# Shaping a nanobody against a Shewanella thioredoxin domain

The target is a thioredoxin domain-containing protein from Shewanella.

Target sequence: MIRRGLMLGLWLFAGSLTAAPLLTAQSLDARAAIMAGQRWVSICWSLDCPACIRELGELKSLLPQIDRERLLLINTDADADREQEQEQLLAQLGLTALPQLSFADGQEQQGRFLLDPSWYGELPRTFFIDESGNWKGKSGLVEQQWLRQWLTQDEASKQTAQQ

Starting nanobody: QVQLVESGGGLVQPRGSLRLSCAASGFTEDFLLMSWYRQAPGKEREMVSTILSAGVPINYSDSVKGRFTISRDNAKNTVYLHMNSLKPEDTAVYYCNALYPSGDPWGQGTQVTVSS

The target's site combines two helical stretches, Pro50 to Glu58 and Glu85 to Leu93, with loop residues Leu47, Asp48 and Arg82. Numbering is sequential along each chain, and all changes are to the nanobody. Every structure and outcome here is computed, and none is measured.

## Val56→His and Pro101→Leu

Do Val56→His and Pro101→Leu raise predicted binding, lower it or leave it alone? They raise it greatly. The starting nanobody has no reliable pose, but now His56 in CDR2 rests against target Gln88, and Leu101 in CDR3 against target Gly57 and Glu58. Glycine leaves room on a helix that leucine plausibly fills, though either change could be responsible. This becomes the best design so far.

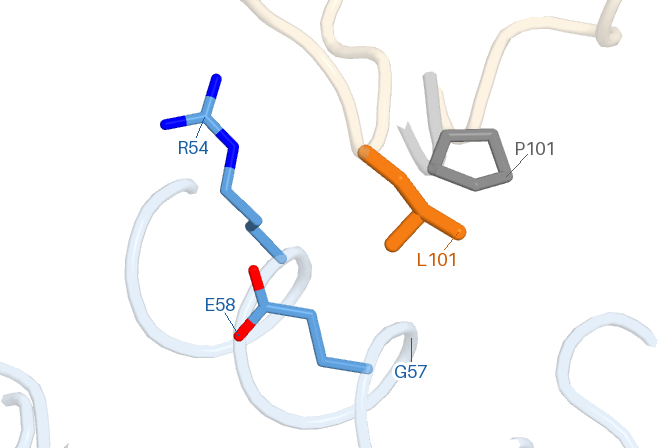
Pro101→Leu near target Arg54, Gly57 and Glu58, with the old side chain gray, the new one orange and the target blue. Throughout, dashed lines are the polar contacts of just the one model drawn; a bond that most other predictions lack is treated as absent in the text.

## Ser53→Ala and Leu101→Val

Is predicted binding preserved, improved or reduced after Ser53→Ala and Leu101→Val? Reduced, so neither is kept. In CDR2, Ala53 retains the backbone hydrogen bond to target Gln92 but lacks serine's additional bond. The shorter Val101 gives up leucine's packing and only grazes target Arg54 and Glu58. Nanobody Ala54 also loses its bond to Gln92, and Leu99 its contact with target Ile53.

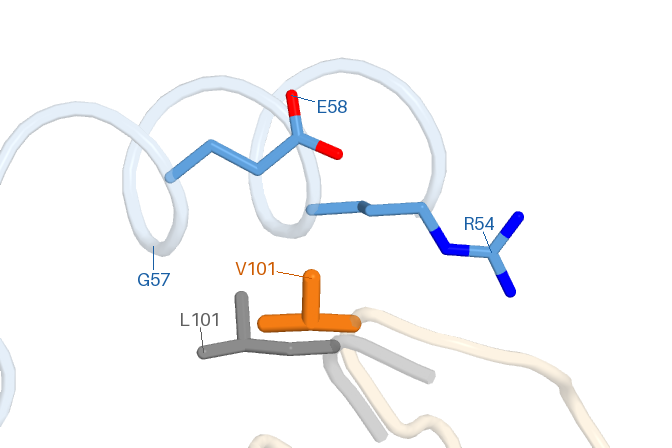
Leu101→Val beside target Arg54, Gly57 and Glu58.

## Ala54→Ser and Leu101→Pro

Would Ala54→Ser with Leu101→Pro be an upgrade? No, a large predicted downgrade, with no dependable pose. Ala54 in CDR2 had a backbone bond to target Gln92, which serine could also make. Suspicion therefore falls on proline, which restricts the loop and removes leucine's cover over target Gly57 and Glu58.

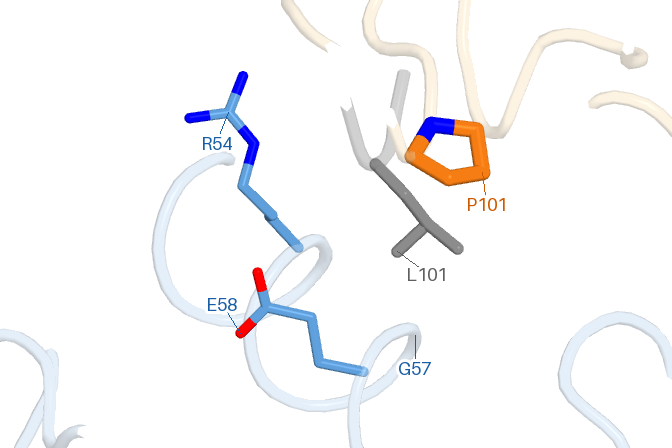
Leu101→Pro, overlaid on the earlier pose, with target Arg54, Gly57 and Glu58.

## Phe31→Leu and Ser53→Ala

Which way does predicted binding move with Phe31→Leu and Ser53→Ala? Up, and both carry forward. Position 31 in CDR1 only brushes target Gln92 with either side chain. Ala53 again keeps just the backbone bond to Gln92, and nanobody Leu99 loses contact with target Arg54. The contacts do not explain the gain, but serine's extra bond appears dispensable.

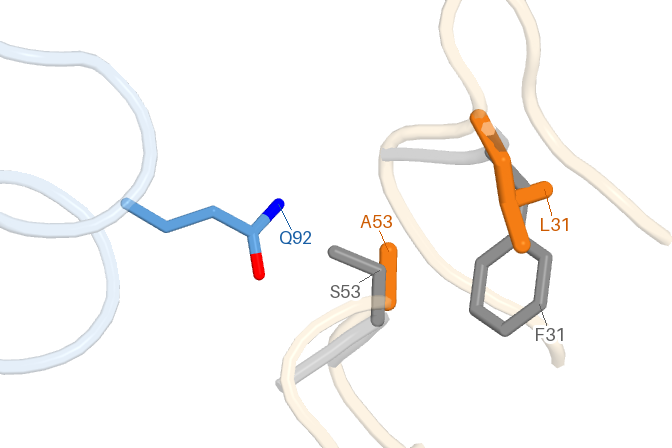
Ser53→Ala and Phe31→Leu around target Gln92.

## Ala54→Ile and His56→Val

Do Ala54→Ile and His56→Val preserve, improve or reduce modelled binding? They improve it, and both join the best design so far. Ile54 keeps alanine's backbone bond to target Gln92 and adds packing against Gln88 and Gln92. Val56 meets Gln88 as histidine did, while nanobody Leu52 loses that contact. Covering the glutamines' carbon stems with nonpolar side chains may be what helps.

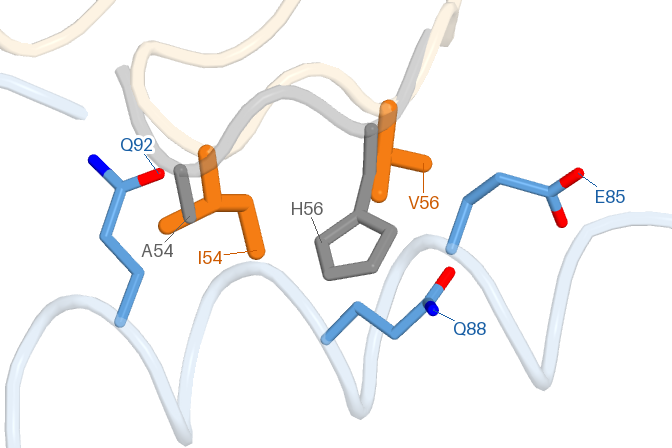
Ala54→Ile and His56→Val with target Glu85, Gln88 and Gln92.

## Leu52→Lys and Gly103→Ser

Suppose we swap in Leu52→Lys and Gly103→Ser: is that a step up? No, predicted binding falls sharply and the pose becomes uncertain. Leu52 in CDR2 sat against target Leu89, a greasy partner probably unsuited to lysine's charge. Gly103 in CDR3 scarcely touched target Arg54, though its flexibility may matter.

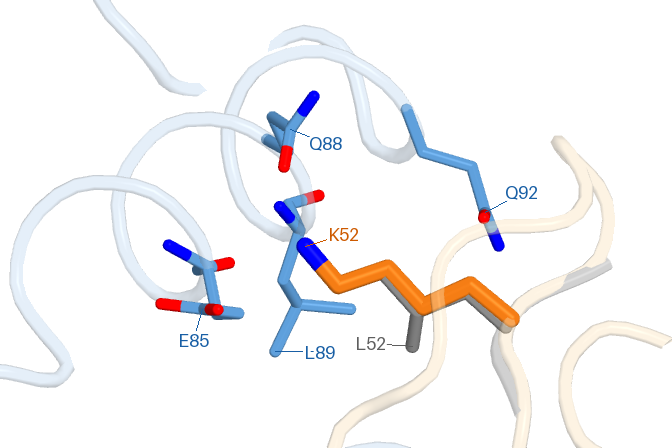
Leu52→Lys, overlaid on the earlier pose, with target Glu85, Gln88, Leu89 and Gln92.

## Asn59→Tyr and Gly103→Asp

Do Asn59→Tyr and Gly103→Asp increase predicted binding, decrease it or make no difference? They decrease it greatly. Asn59 in CDR2 hydrogen-bonded to target Asp48, Arg82 and the Leu47 backbone. Tyrosine instead leans on target Asp48, Pro50 and Ile53, while Asp103 finds no steady partner in place of glycine's faint touch on Arg54.

The pose shifts, giving nanobody Tyr37, Met47 and Leu52 new contacts. However, nanobody Leu32 leaves target Ile53 and Arg54, and nanobody Ile54 loses its bond to Gln92. Asparagine's compact polar network may hold the nanobody in register.

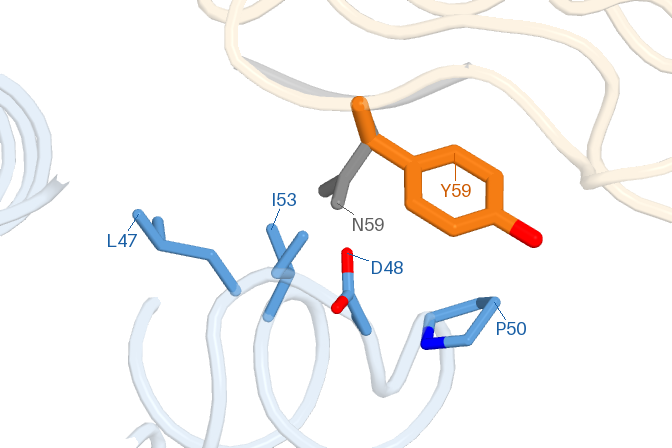
Asn59→Tyr, with the old binder overlaid on the new pose, near target Leu47, Asp48, Pro50 and Ile53.

## Ile58→Arg and Leu99→Lys

Is predicted binding maintained, improved or reduced by Ile58→Arg and Leu99→Lys? Greatly reduced, and no convincing pose remains. Ile58 in CDR2 packed against target Leu47 and Glu85, its backbone bonded to Arg82. Leu99 in CDR3 covered target Pro50, Ile53 and Arg54. Both changes put positive charge near a target arginine and a nonpolar patch, so either could be costly.

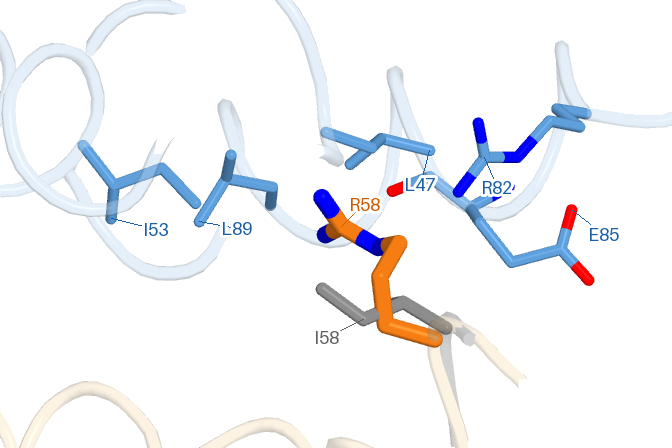
Ile58→Arg, overlaid on the earlier pose, with target Leu47, Ile53, Arg82, Glu85 and Leu89.

## Ile54→Ser and Leu101→Val

Would swapping in Ile54→Ser and Leu101→Val be an upgrade? No, a predicted downgrade. Ser54 keeps the backbone bond to target Gln92 and adds another hydrogen bond, but sacrifices isoleucine's packing on Gln88 and Gln92. Val101 this time still reaches target Gly57 and Glu58. The new bond seemingly cannot repay the nonpolar bulk lost across the two positions.

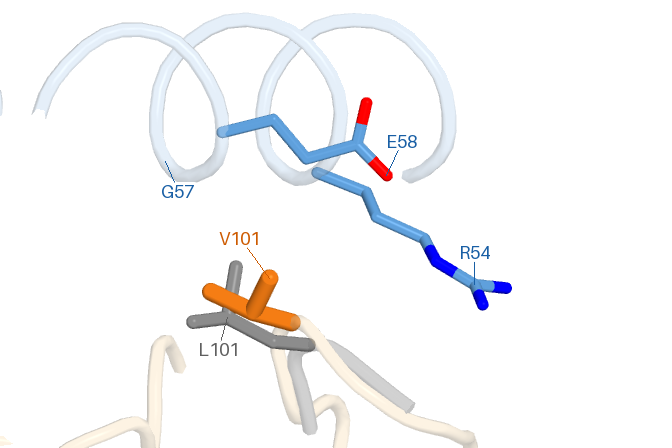
Leu101→Val against target Arg54, Gly57 and Glu58.

## Pro57→His and Leu99→Pro

What do Pro57→His and Leu99→Pro do to predicted binding? They decrease it steeply, leaving no trustworthy pose. Pro57 in CDR2 only skimmed target Glu85, whereas Leu99 spanned target Pro50, Ile53 and Arg54. Proline probably cannot replace that reach, and both changes may reshape their loops.

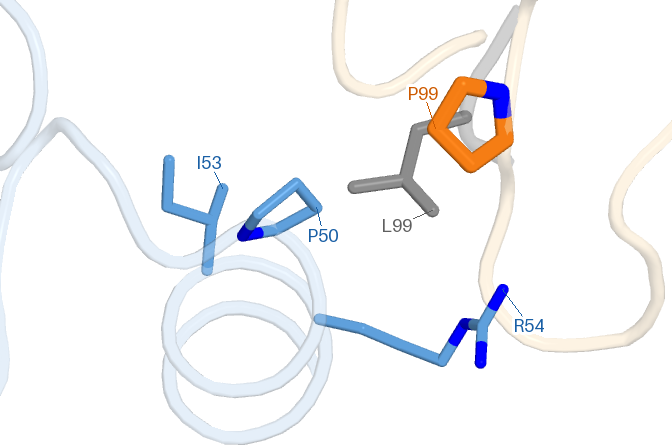
Leu99→Pro, overlaid on the earlier pose, with target Pro50, Ile53 and Arg54.

## Ile54→Thr and Ser102→Gly

Does modelled binding hold, improve or drop with Ile54→Thr and Ser102→Gly? It drops a long way. Thr54 touches and hydrogen-bonds to target Gln92, but lacks isoleucine's backbone bond and its contact with Gln88. Nanobody Ala53 also loses its bond to Gln92, and Ile58 slips off target Leu47. Position 102 in CDR3 has no steady contact either way, although glycine could loosen the loop.

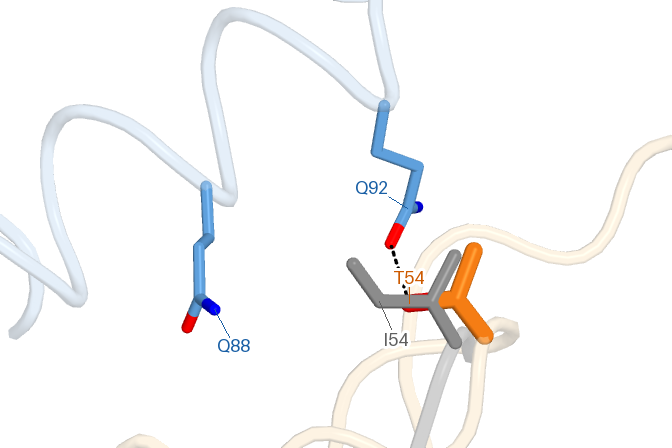
Ile54→Thr beside target Gln88 and Gln92.

## Leu32→Phe and Leu52→Ser

Suppose we try Leu32→Phe and Leu52→Ser: is that an upgrade? No, a large predicted downgrade without a credible pose. Leu32 in CDR1 bridged the helices, packing on target Ile53 and Arg54 while its backbone bonded to Gln92. Phenylalanine may crowd that space, and serine at 52 probably leaves target Leu89 without a nonpolar partner.

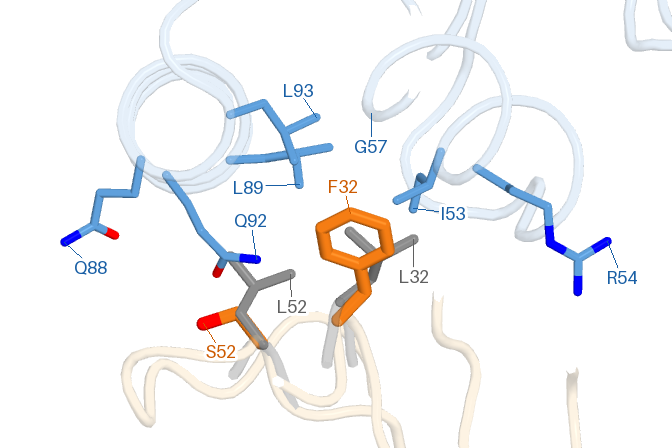
Leu32→Phe and Leu52→Ser, overlaid on the earlier pose, among target Ile53, Arg54, Leu89 and Gln92.

## Leu32→Ile and Leu101→Glu

Is predicted binding higher, lower or unchanged with Leu32→Ile and Leu101→Glu? Much lower, and the pose is again unreliable. Isoleucine branches closer to the backbone, which may spoil leucine's fit against target Ile53 and Arg54. Glu101 brings negative charge where leucine covered target Gly57 and Glu58, inviting repulsion. The two effects cannot be separated.

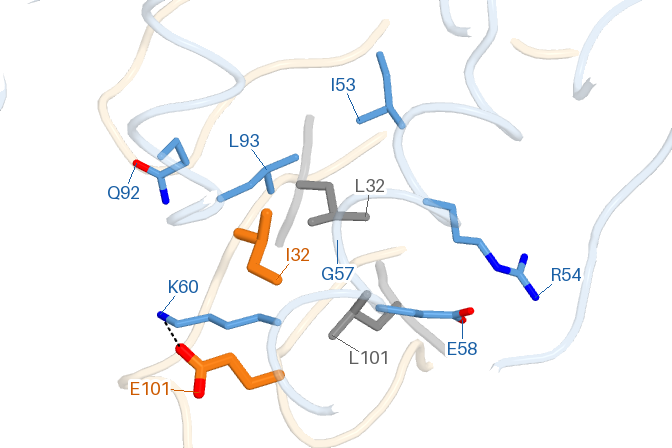
Leu32→Ile and Leu101→Glu among target Ile53, Arg54, Gly57, Glu58 and Gln92.

## Ile54→Gln and Pro57→Arg

Do Ile54→Gln and Pro57→Arg preserve, improve or reduce expected binding? They reduce it severely, and no clear pose emerges. Flexible, polar glutamine may pack less well than isoleucine against target Gln88 and Gln92. Arginine could in principle pair with target Glu85, which proline only brushed, but it gives up rigidity that CDR2 may need.

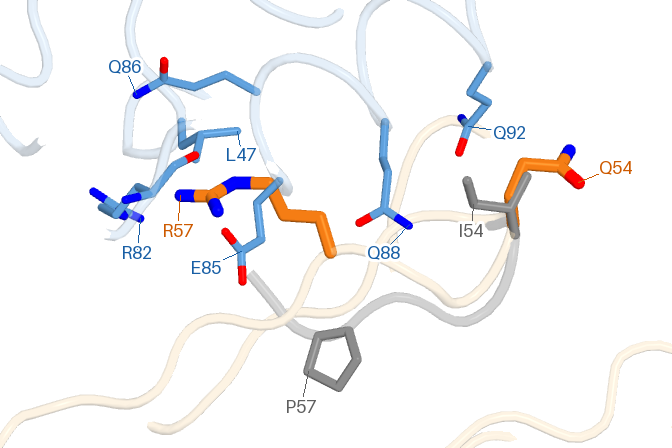
Pro57→Arg and Ile54→Gln, overlaid on the earlier pose, near target Arg82, Glu85, Gln88 and Gln92.

## Ile58→Phe and Leu101→Pro

Would Ile58→Phe with Leu101→Pro be a step up? No, a large predicted step down, with no settled pose. A ring may fit poorly where isoleucine met target Leu47 and Glu85. Yet Pro101, which removes the packing on target Gly57 and Glu58, accompanies an uncertain pose every time it appears, so phenylalanine's share is unclear.

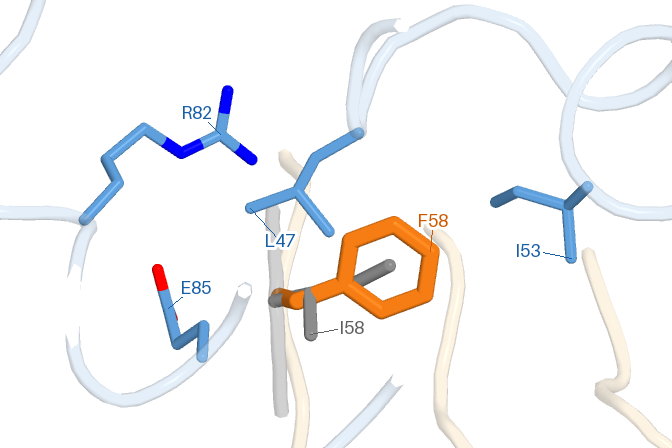
Ile58→Phe near target Leu47, Ile53, Arg82 and Glu85.

## What this target wants

The best design overall comes from the Ala54→Ile and His56→Val variant. It differs from the start by Phe31→Leu, Ser53→Ala, Ala54→Ile and Pro101→Leu, and has far better predicted binding and a confidently modelled interface.

Final nanobody: QVQLVESGGGLVQPRGSLRLSCAASGFTEDLLLMSWYRQAPGKEREMVSTILAIGVPINYSDSVKGRFTISRDNAKNTVYLHMNSLKPEDTAVYYCNALYLSGDPWGQGTQVTVSS

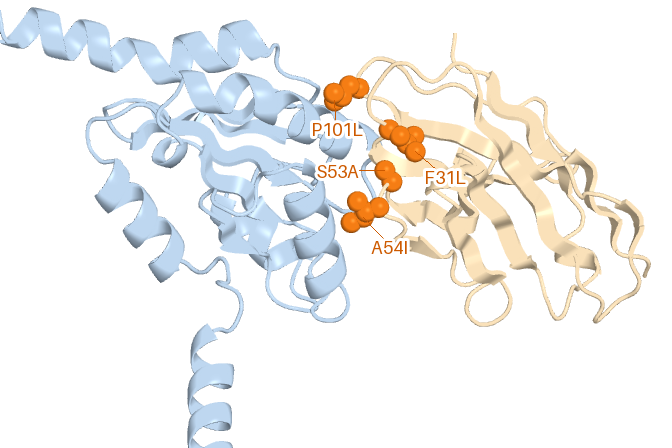
The whole final complex, with the target pale blue, the binder pale orange and side chains that differ from the start as orange spheres.

The predictions favor aliphatic side chains against both helices. Nanobody Leu32, Leu33, Leu99 and Leu101 cover the target helix from Pro50 to Glu58. Nanobody Leu52, Ile54, Val56 and Ile58 meet target Glu85, Gln88, Leu89 and Gln92, with Ile58 also reaching Leu47.

Polar anchors surround this packing. The backbones of nanobody Leu32, Ala53 and Ile54 bond to target Gln92, and that of Ile58 to Arg82. The small amide of nanobody Asn59 ties down target Leu47, Asp48 and Arg82. Target Arg54 takes a backbone bond from nanobody Tyr100 and a salt bridge from Asp104.

Since every change comes paired, the cautions are inferences. On the nanobody, the predictions favor keeping Pro57 and Gly103, and avoiding charge at 52, 58, 99 and 101, proline at 99 and 101, polar replacements at 52 and 54, and aromatic rings at 32, 58 and 59. Even among aliphatic residues, they lean toward leucine at 32 and 101.